# Fitting a minibinder to a YgiT-type zinc finger protein

A histidine projects from a helix in the middle of this site on the YgiT-type zinc finger protein, offering both a flat ring to lean against and nitrogens for hydrogen bonding. The binder is a helical miniprotein of 72 residues. All structures and binding effects described here are computed, and none has been measured.

Target sequence: MSTGSVSRILYCCGCTRDVQARLTDGREVYPHRADLFSLPFWKCDTCGNYVGCHHKTTDRTRPLGNIPTKELKNARQHIHRILDPIWKEGKMPRGKVYATLAKELGLKEYHTAEIRTVDEARRVYAIVKGLAA

Starting binder: MNPLMRLIHRIRAKLSDYLEQPEGELDGSEEGLKRFRKVFNAMSKEEQKAYLIARKLHNIAMDIILSYKGNQ

Here is the predicted structure of the unmutated complex.
Amino acid sequence: MSTGSVSRILYCCGCTRDVQARLTDGREVYPHRADLFSLPFWKCDTCGNYVGCHHKTTDRTRPLGNIPTKELKNARQHIHRILDPIWKEGKMPRGKVYATLAKELGLKEYHTAEIRTVDEARRVYAIVKGLAA
Amino acid sequence: MNPLMRLIHRIRAKLSDYLEQPEGELDGSEEGLKRFRKVFNAMSKEEQKAYLIARKLHNIAMDIILSYKGNQ
């Protein structure tokens, strides 16, 4: 942090360790997506990966979770594509969906943004597909 | 990882670069869908078709990658 930038400790999935992630925005990480320029992101300057922030909270810089690789980001996105309809379309209440995931995974609480590897994403995906069936 | 899975990962990676979507906006949130809808509607008809084809291929690749059980 030689420039006085804002930073915080986040787990970087690309580096497989905690890093000093630097606060930046969409102008840096999505330079060709002007609609994203104002959004904050936490970036690992060692590997170049980054994670977005919650945008519906009073703390607009609260990270969504750990810093994913590009491959893991795509896996998390695809998990949501199958998971979210289960409760949005009324098959099962959201709380029950997430509680089932937490139980099957041995977690106190399930968060897609805390998945650290593609292998973990595969385990989650298998459970989600079973719930959607 | 077998050679077919390596190929599928490469195809998915190229399609992902083309799609260039932030993580939060792909979770189906109301704000994410609103932002995406504006971007999509600003595309030409040809660009919209290309995007939809690329999205479908990306989703197929992701289902294969996440369903693959031959790798431990």
């Amino acid at each position: 942090m030689s420039t006085g930038s804002v930073s915080r400790i986040l787990y970087c999935c690309g580096c497989t360790r905690d890093v000093q992630a630097r606060l930046t925005d969409g102008r840096e990480v999505y330079p060709h997506r002007a609609d994203l320029f104002s959004l904050p992101f936490w970036k690992c300057d060692t590997c170049g990966n980054y994670v977005g922030c919650h945008h519906k909270t009073t703390d607009r810089t609260r990270p969504l979770g750990n810093i994913p690789t590009k491959e893991l980001k795509n896996a998390r996105q695809h998990i949501h594509r199958i998971l979210d309809p289960i409760w949005k379309e009324g098959k099962m209440p959201r709380g029950k969906v997430y509680a089932t995931l937490a139980k099957e995974l041995g977690l106190k609480e399930y968060h897609t943004a805390e998945i650290r590897t593609v292998d973990e994403a595969r385990r989650v995906y298998a459970i989600v597909k079973g719930l959607a069936a | 990882m077998n050679p077919l899975m390596r190929l599928i990962h490469r195809i998915r990676a190229k399609l992902s670069d083309y799609l260039e979507q932030p993580e939060g906006e792909l979770d189906g949130s109301e704000e994410g869908l609103k932002r995406f809808r504006k971007v999509f509607n600003a595309m030409s008809k040809e660009e919209q078709k290309a995007y939809l084809i690329a999205r479908k291929l990306h989703n197929i690749a992701m289902d294969i990658i996440l369903s693959y059980k031959g790798n431990q």

That histidine is the target's His78. The binder's third helix lies across it, while its first helix reaches the target's Lys70 and Asn74. Each variant is made from, and compared with, the best design so far, called the reference.

## 1. D17N+D63H

D17N+D63H leaves predicted affinity about where it was. In helix 1, binder Asn17 replaces a salt bridge to target Lys70 with a hydrogen bond. In helix 3, binder His63 still bonds to target Tyr125 but gives up the salt bridge to Lys129. Neither charge pair appears essential, and the starting design remains the reference.

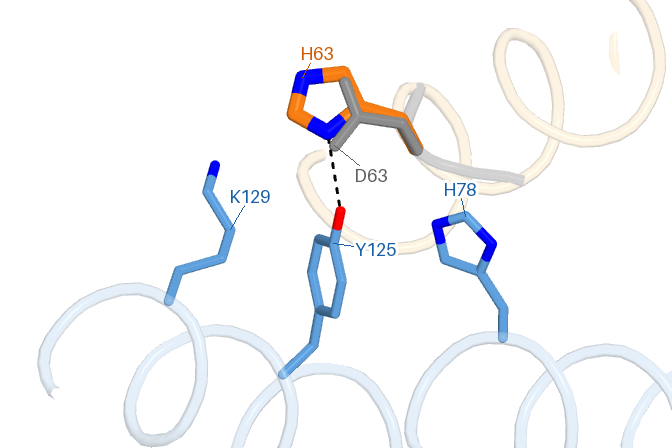
D63H beside target His78, Tyr125 and Lys129, with the old side chain gray, the new one orange and target residues blue. Dashes in these pictures mark polar contacts in a single prediction; the text follows the consensus of the predictions, so the two can differ.

## 2. G28R+S67G

With G28R+S67G, the modelled interaction is essentially unchanged. The binder's loop glycine only grazes target Lys88, whereas arginine hydrogen-bonds to target His80 and pairs with Asp84. In helix 3, binder positions 67 and 63 both let go of target Lys129, though Asp63 gains a bond to target His78. Gains and losses may cancel.

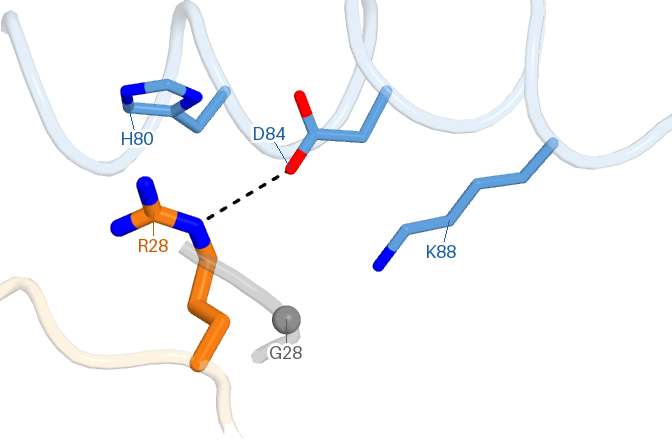
G28R with target His80, Asp84 and Lys88.

## 3. I65Q+L66D

I65Q+L66D is far less likely to bind, by the model, and cannot be placed reliably. In the reference, binder Ile65 bonds through its backbone to target Arg122, and binder Leu66, late in helix 3, nestles among target Ala75, His78, Ala121 and Tyr125. Burying a carboxylate in that largely nonpolar pocket would probably be costly.

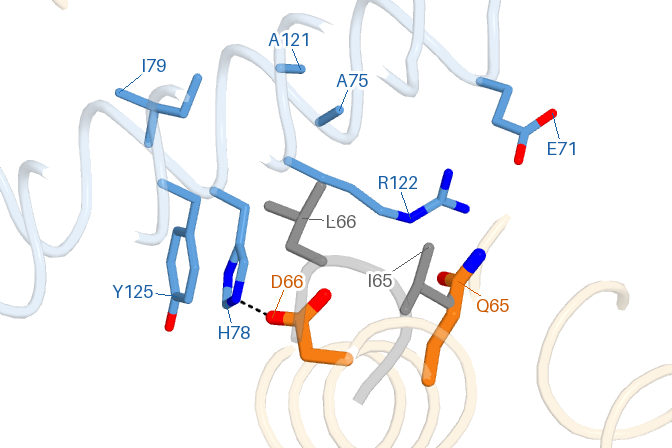
L66D and I65Q near target Ala75, His78, Ala121, Arg122 and Tyr125.

## 4. N59D+M62R

Predicted affinity falls sharply for N59D+M62R, leaving no trustworthy arrangement to inspect. In the reference's helix 3, Asn59 rests against target His78 and Arg81, while Met62 covers target Asn74, Ala75 and His78. Both mutations bring charge into this closely fitted patch, and this variant cannot separate their effects.

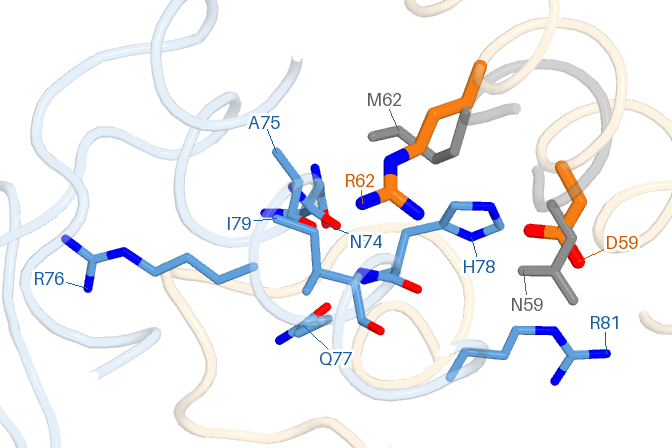
M62R and N59D laid onto the reference pose, near target Asn74, Ala75, His78 and Arg81.

## 5. L26I+N59D

L26I+N59D is about as likely to bind as the reference, by the model. The binder's loop residue 26 loses touch with target Gln77, while its Asp59 stays against target His78 and forms a salt bridge with Arg81. Aspartate is tolerated here, which casts suspicion on M62R in the previous variant without proving it responsible.

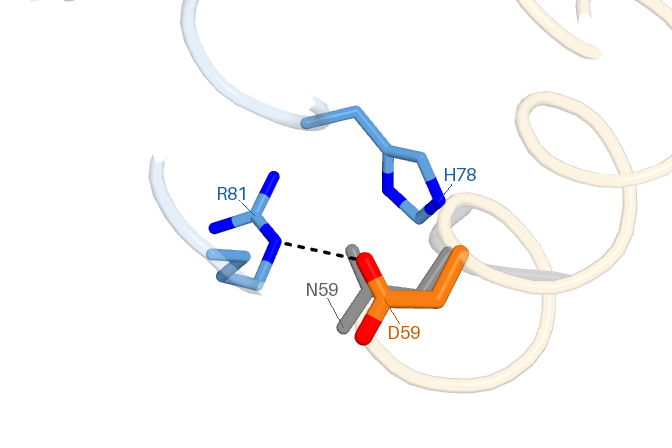
N59D beside target His78 and Arg81.

## 6. D17N+L26G

The modelled interaction holds steady with D17N+L26G. Binder Asn17 again trades the salt bridge to target Lys70 for a hydrogen bond. Removing the loop leucine's side chain gives up target Gln77, and binder His58 drifts off target Asn74. These contacts seem dispensable in this pose.

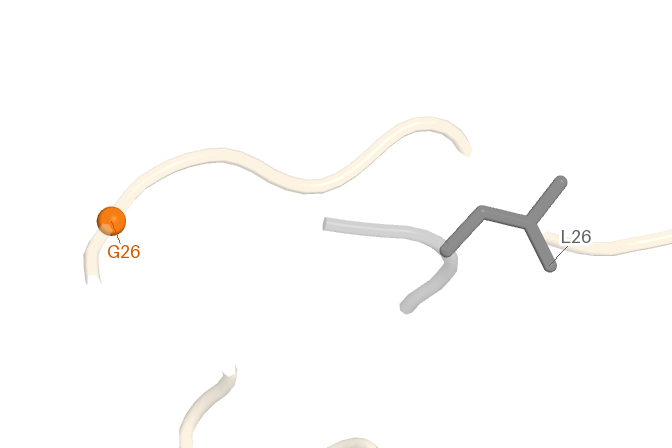
L26G with the old binder laid onto the new pose and no target residue near enough to draw.

## 7. E30V+L66A

E30V+L66A makes the modelled interaction much weaker, with no dependable placement. Binder Glu30, in helix 2, only brushes target Lys56 in the reference, so the pocket is the likelier source of trouble. Alanine is nonpolar but presumably too short to fill the space that leucine occupies.

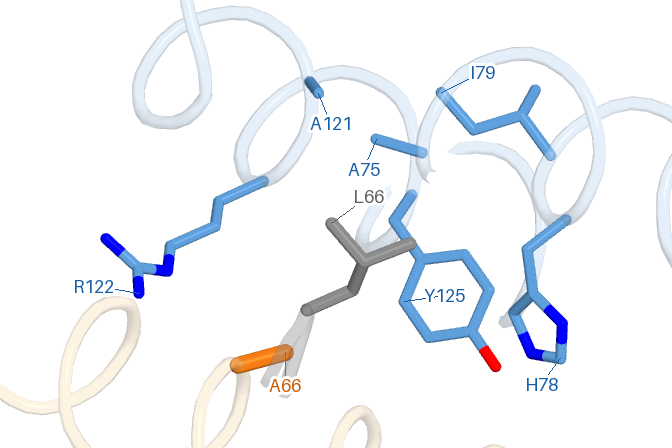
L66A superimposed on the reference pose, among target Ala75, His78, Ala121 and Tyr125.

## 8. I65V+L66H

For I65V+L66H, predicted affinity falls steeply, and the binder's position becomes uncertain. Valine could in principle keep the backbone bond to target Arg122. Histidine, however, puts a flat, polar ring where the binder's Leu66 has branched hydrocarbon, which may suit the target's two pocket alanines poorly.

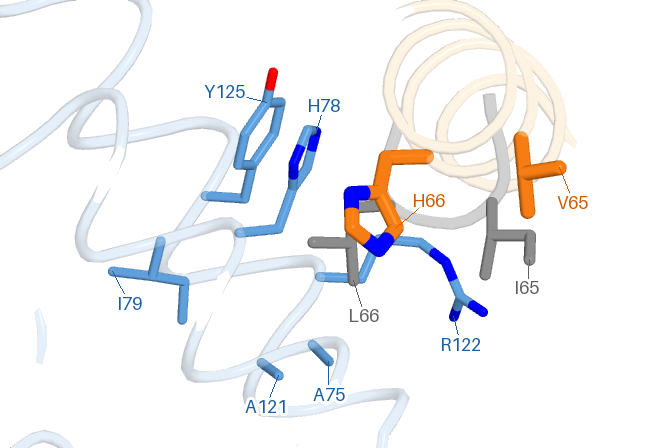
L66H and I65V with target Ala75, His78, Ala121, Arg122 and Tyr125.

## 9. E20R+M62L

E20R+M62L brings no real change in predicted affinity, although the binder shifts. Its Arg20, in helix 1, loses glutamate's hold on target His32, and its Leu62 keeps target Asn74 and His78 but not Ala75. Binder Tyr68 settles against target Arg122 as other contacts lapse, including the salt bridge to target Lys70. Leucine looks an acceptable nonpolar substitute for methionine.

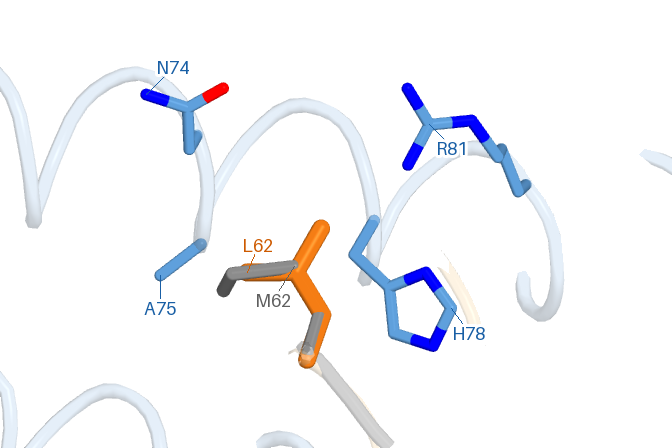
M62L near target Asn74, Ala75, His78 and Arg81.

## 10. R12Q+E47Q

With R12Q+E47Q, predicted affinity rises. Binder Arg12, in helix 1, lies against target Glu71, whereas glutamine only skims target Asn74. Binder position 47, in helix 3, has no lasting contact before or after. Elsewhere, the binder's His58 and Leu66 lose touch with target Asn74 and Ala121, respectively, so the contacts do not explain the gain. Both mutations are carried into the new reference.

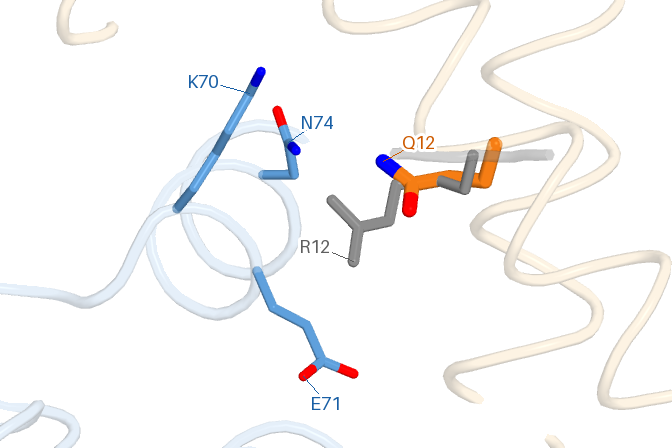
R12Q beside target Lys70, Glu71 and Asn74.

## 11. G24W+L66S

G24W+L66S is much less likely to bind than the new reference, by the model, and finds no convincing position. Serine is small and polar, probably a poor replacement for leucine against target Ala75, His78 and Tyr125. Binder Gly24 makes no persistent contact, but a bulky tryptophan could also disturb its loop.

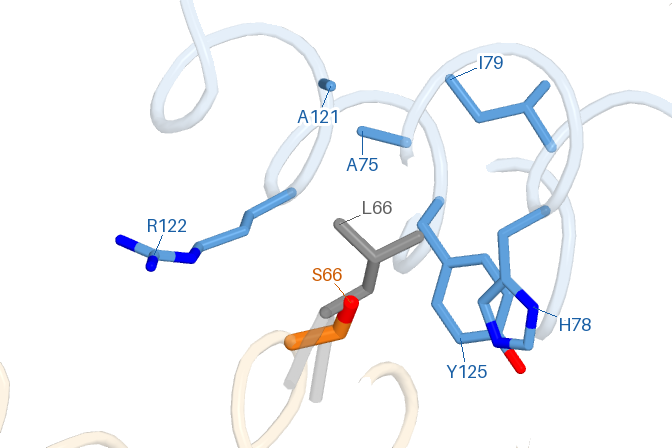
L66S among target Ala75, His78, Ala121 and Tyr125.

## 12. M62N+L66Y

The modelled interaction gets weaker with M62N+L66Y. Binder Asn62 hydrogen-bonds to target Asn74 and stays on His78 but leaves Ala75. Binder Tyr66 keeps leucine's neighbours and adds bonds to target Asn74 and the Ala75 backbone. New hydrogen bonds need not pay off, since polar groups must shed water to form them, and that may be the cost here.

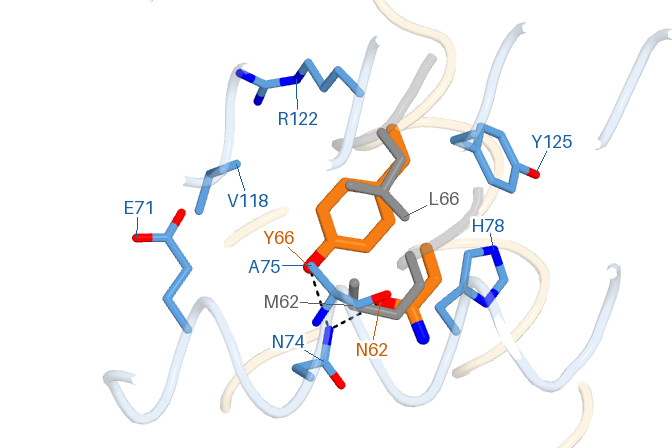
L66Y and M62N with target Asn74, Ala75, His78 and Tyr125.

## 13. P22Y+D63S

P22Y+D63S makes the modelled interaction stronger. At the end of helix 1, binder Pro22 leans on target Leu36, while its replacement makes a backbone hydrogen bond to target Arg33. Binder Ser63 drops the salt bridge to target Lys129 and bonds to both His78 and Tyr125, a job suited to a compact hydroxyl.

The binder also shifts: its Glu20 leaves target His32 and Arg33 for Tyr50 and Lys70, and its His9 reaches target Glu71. Either mutation could drive the gain, and both join the reference.

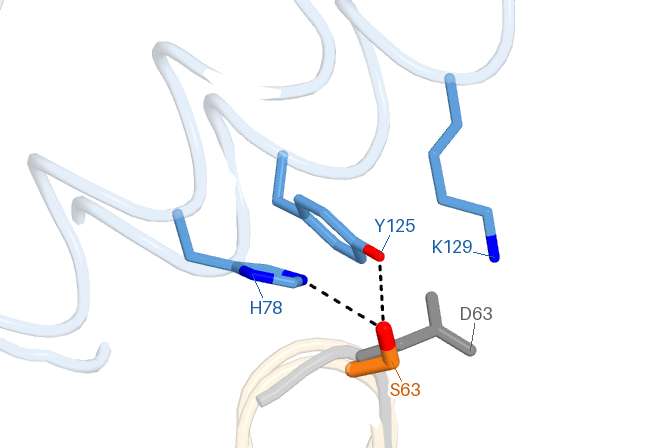
D63S beside target His78, Tyr125 and Lys129.

## 14. Y22Q+L66R

Predicted affinity falls a long way with Y22Q+L66R, and no reliable complex emerges. Glutamine could in principle preserve the backbone bond to target Arg33. Arginine seems harder to accommodate, bringing length and charge to where binder Leu66 touches target Ala75, His78, Tyr125 and, once again, Ala121.

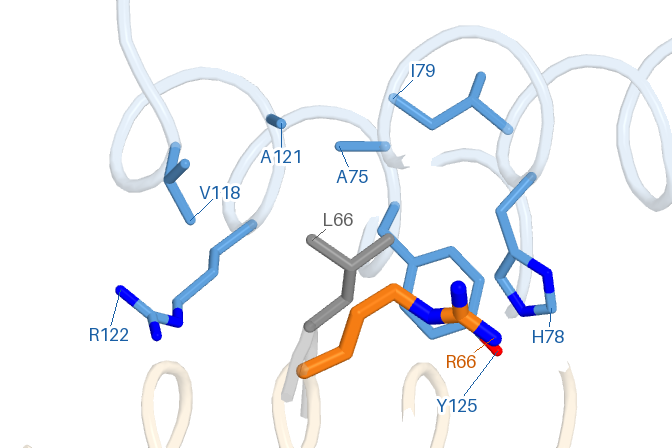
L66R laid onto the reference pose, among target Ala75, His78, Ala121, Arg122 and Tyr125.

## 15. Y51F+L66F

With Y51F+L66F, the modelled interaction gets much weaker. Binder position 51, in helix 3, has no stable contact either way. Binder Phe66 keeps leucine's partners and adds target Arg122, but bonds to target Glu71 and Tyr30 vanish as others form to His55 and Arg81. The larger ring may alter how the whole binder sits, suggesting that hydrophobicity alone is not enough.

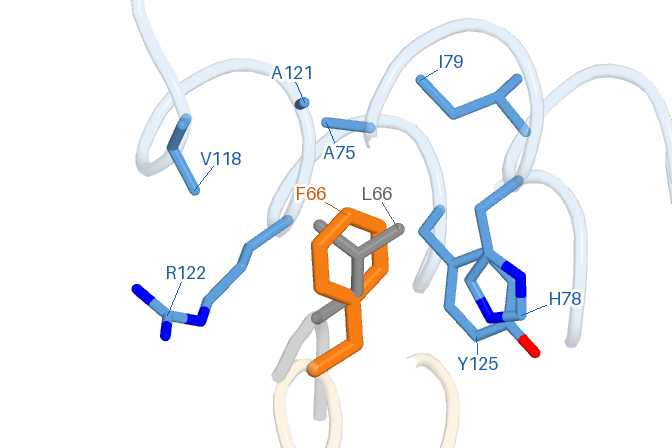
L66F with target Ala75, His78, Ala121, Arg122 and Tyr125.

## 16. G24S+N59P

By the model, G24S+N59P is far less likely to bind. The reference's Gly24 now bonds through its backbone to target Tyr30. Serine merely rests against that residue, and neighbouring loop bonds to target Tyr30 and Gln77 disappear. Binder Pro59 touches target Arg81 in place of His78 and, lacking an amide hydrogen, may distort helix 3. Either change could be to blame.

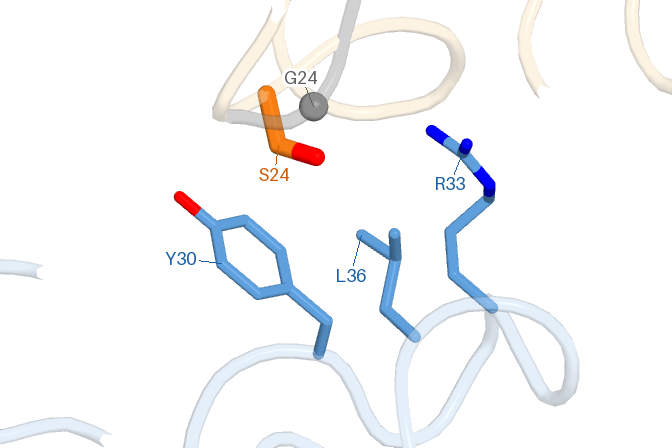
G24S near target Tyr30, Arg33 and Leu36.

## 17. E23I+L26F

Predicted affinity falls with E23I+L26F. Binder position 23, ending helix 1, makes only glancing contact before and after. Binder Phe26 loses leucine's backbone bond to target Gln77, and bonds to target Tyr30 and Tyr50 also go, although binder Asn59 gains one to target Arg81. The loop may be settling less favorably.

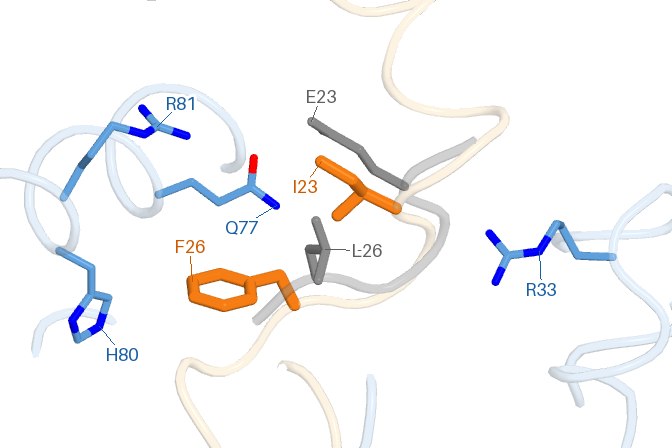
L26F and E23I with target Arg33, Gln77, His80 and Arg81.

## The final design and what the target wants

The best design is variant 13, which carries R12Q+P22Y+E47Q+D63S. Its interface is confidently modelled, and it is predicted to be far more likely to bind than the starting design.

Final binder: MNPLMRLIHRIQAKLSDYLEQYEGELDGSEEGLKRFRKVFNAMSKEQQKAYLIARKLHNIAMSIILSYKGNQ

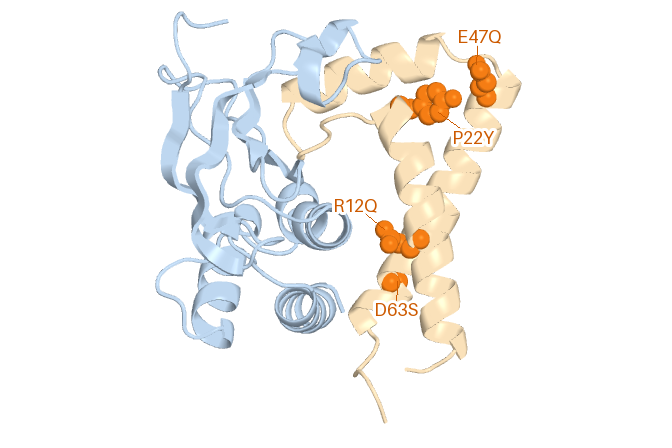
The final complex, with the target pale blue, the binder pale orange and side chains that differ from the start as orange spheres.

The predictions favor a nonpolar core on the binder's third helix. Leucine suits position 66, in the pocket formed by target Ala75, His78, Ala121 and Tyr125. Every variant replacing it fares worse, whether with a small, charged or aromatic residue, though each carries a second mutation. At binder position 62, methionine or leucine is acceptable, while variants with arginine or asparagine lose ground.

Around that core, the favored contacts are polar. Binder Ser63 bonds to target His78 and Tyr125, with no apparent need for a negative charge, and binder position 59 accepts asparagine or aspartate. Helix 1 offers His9, Ser16, Asp17 and Glu20 to the target's Glu71, Asn74, Lys70 and Tyr50, while the binder's Gly24 and Leu26 present their backbones to target Tyr30 and Gln77.

The predictions argue against charge in the core, proline within helix 3 and extra bulk in the loop once its backbone engages the target. They also give little reason to chase added salt bridges or hydrogen bonds for their own sake, especially at the expense of the leucine's fit.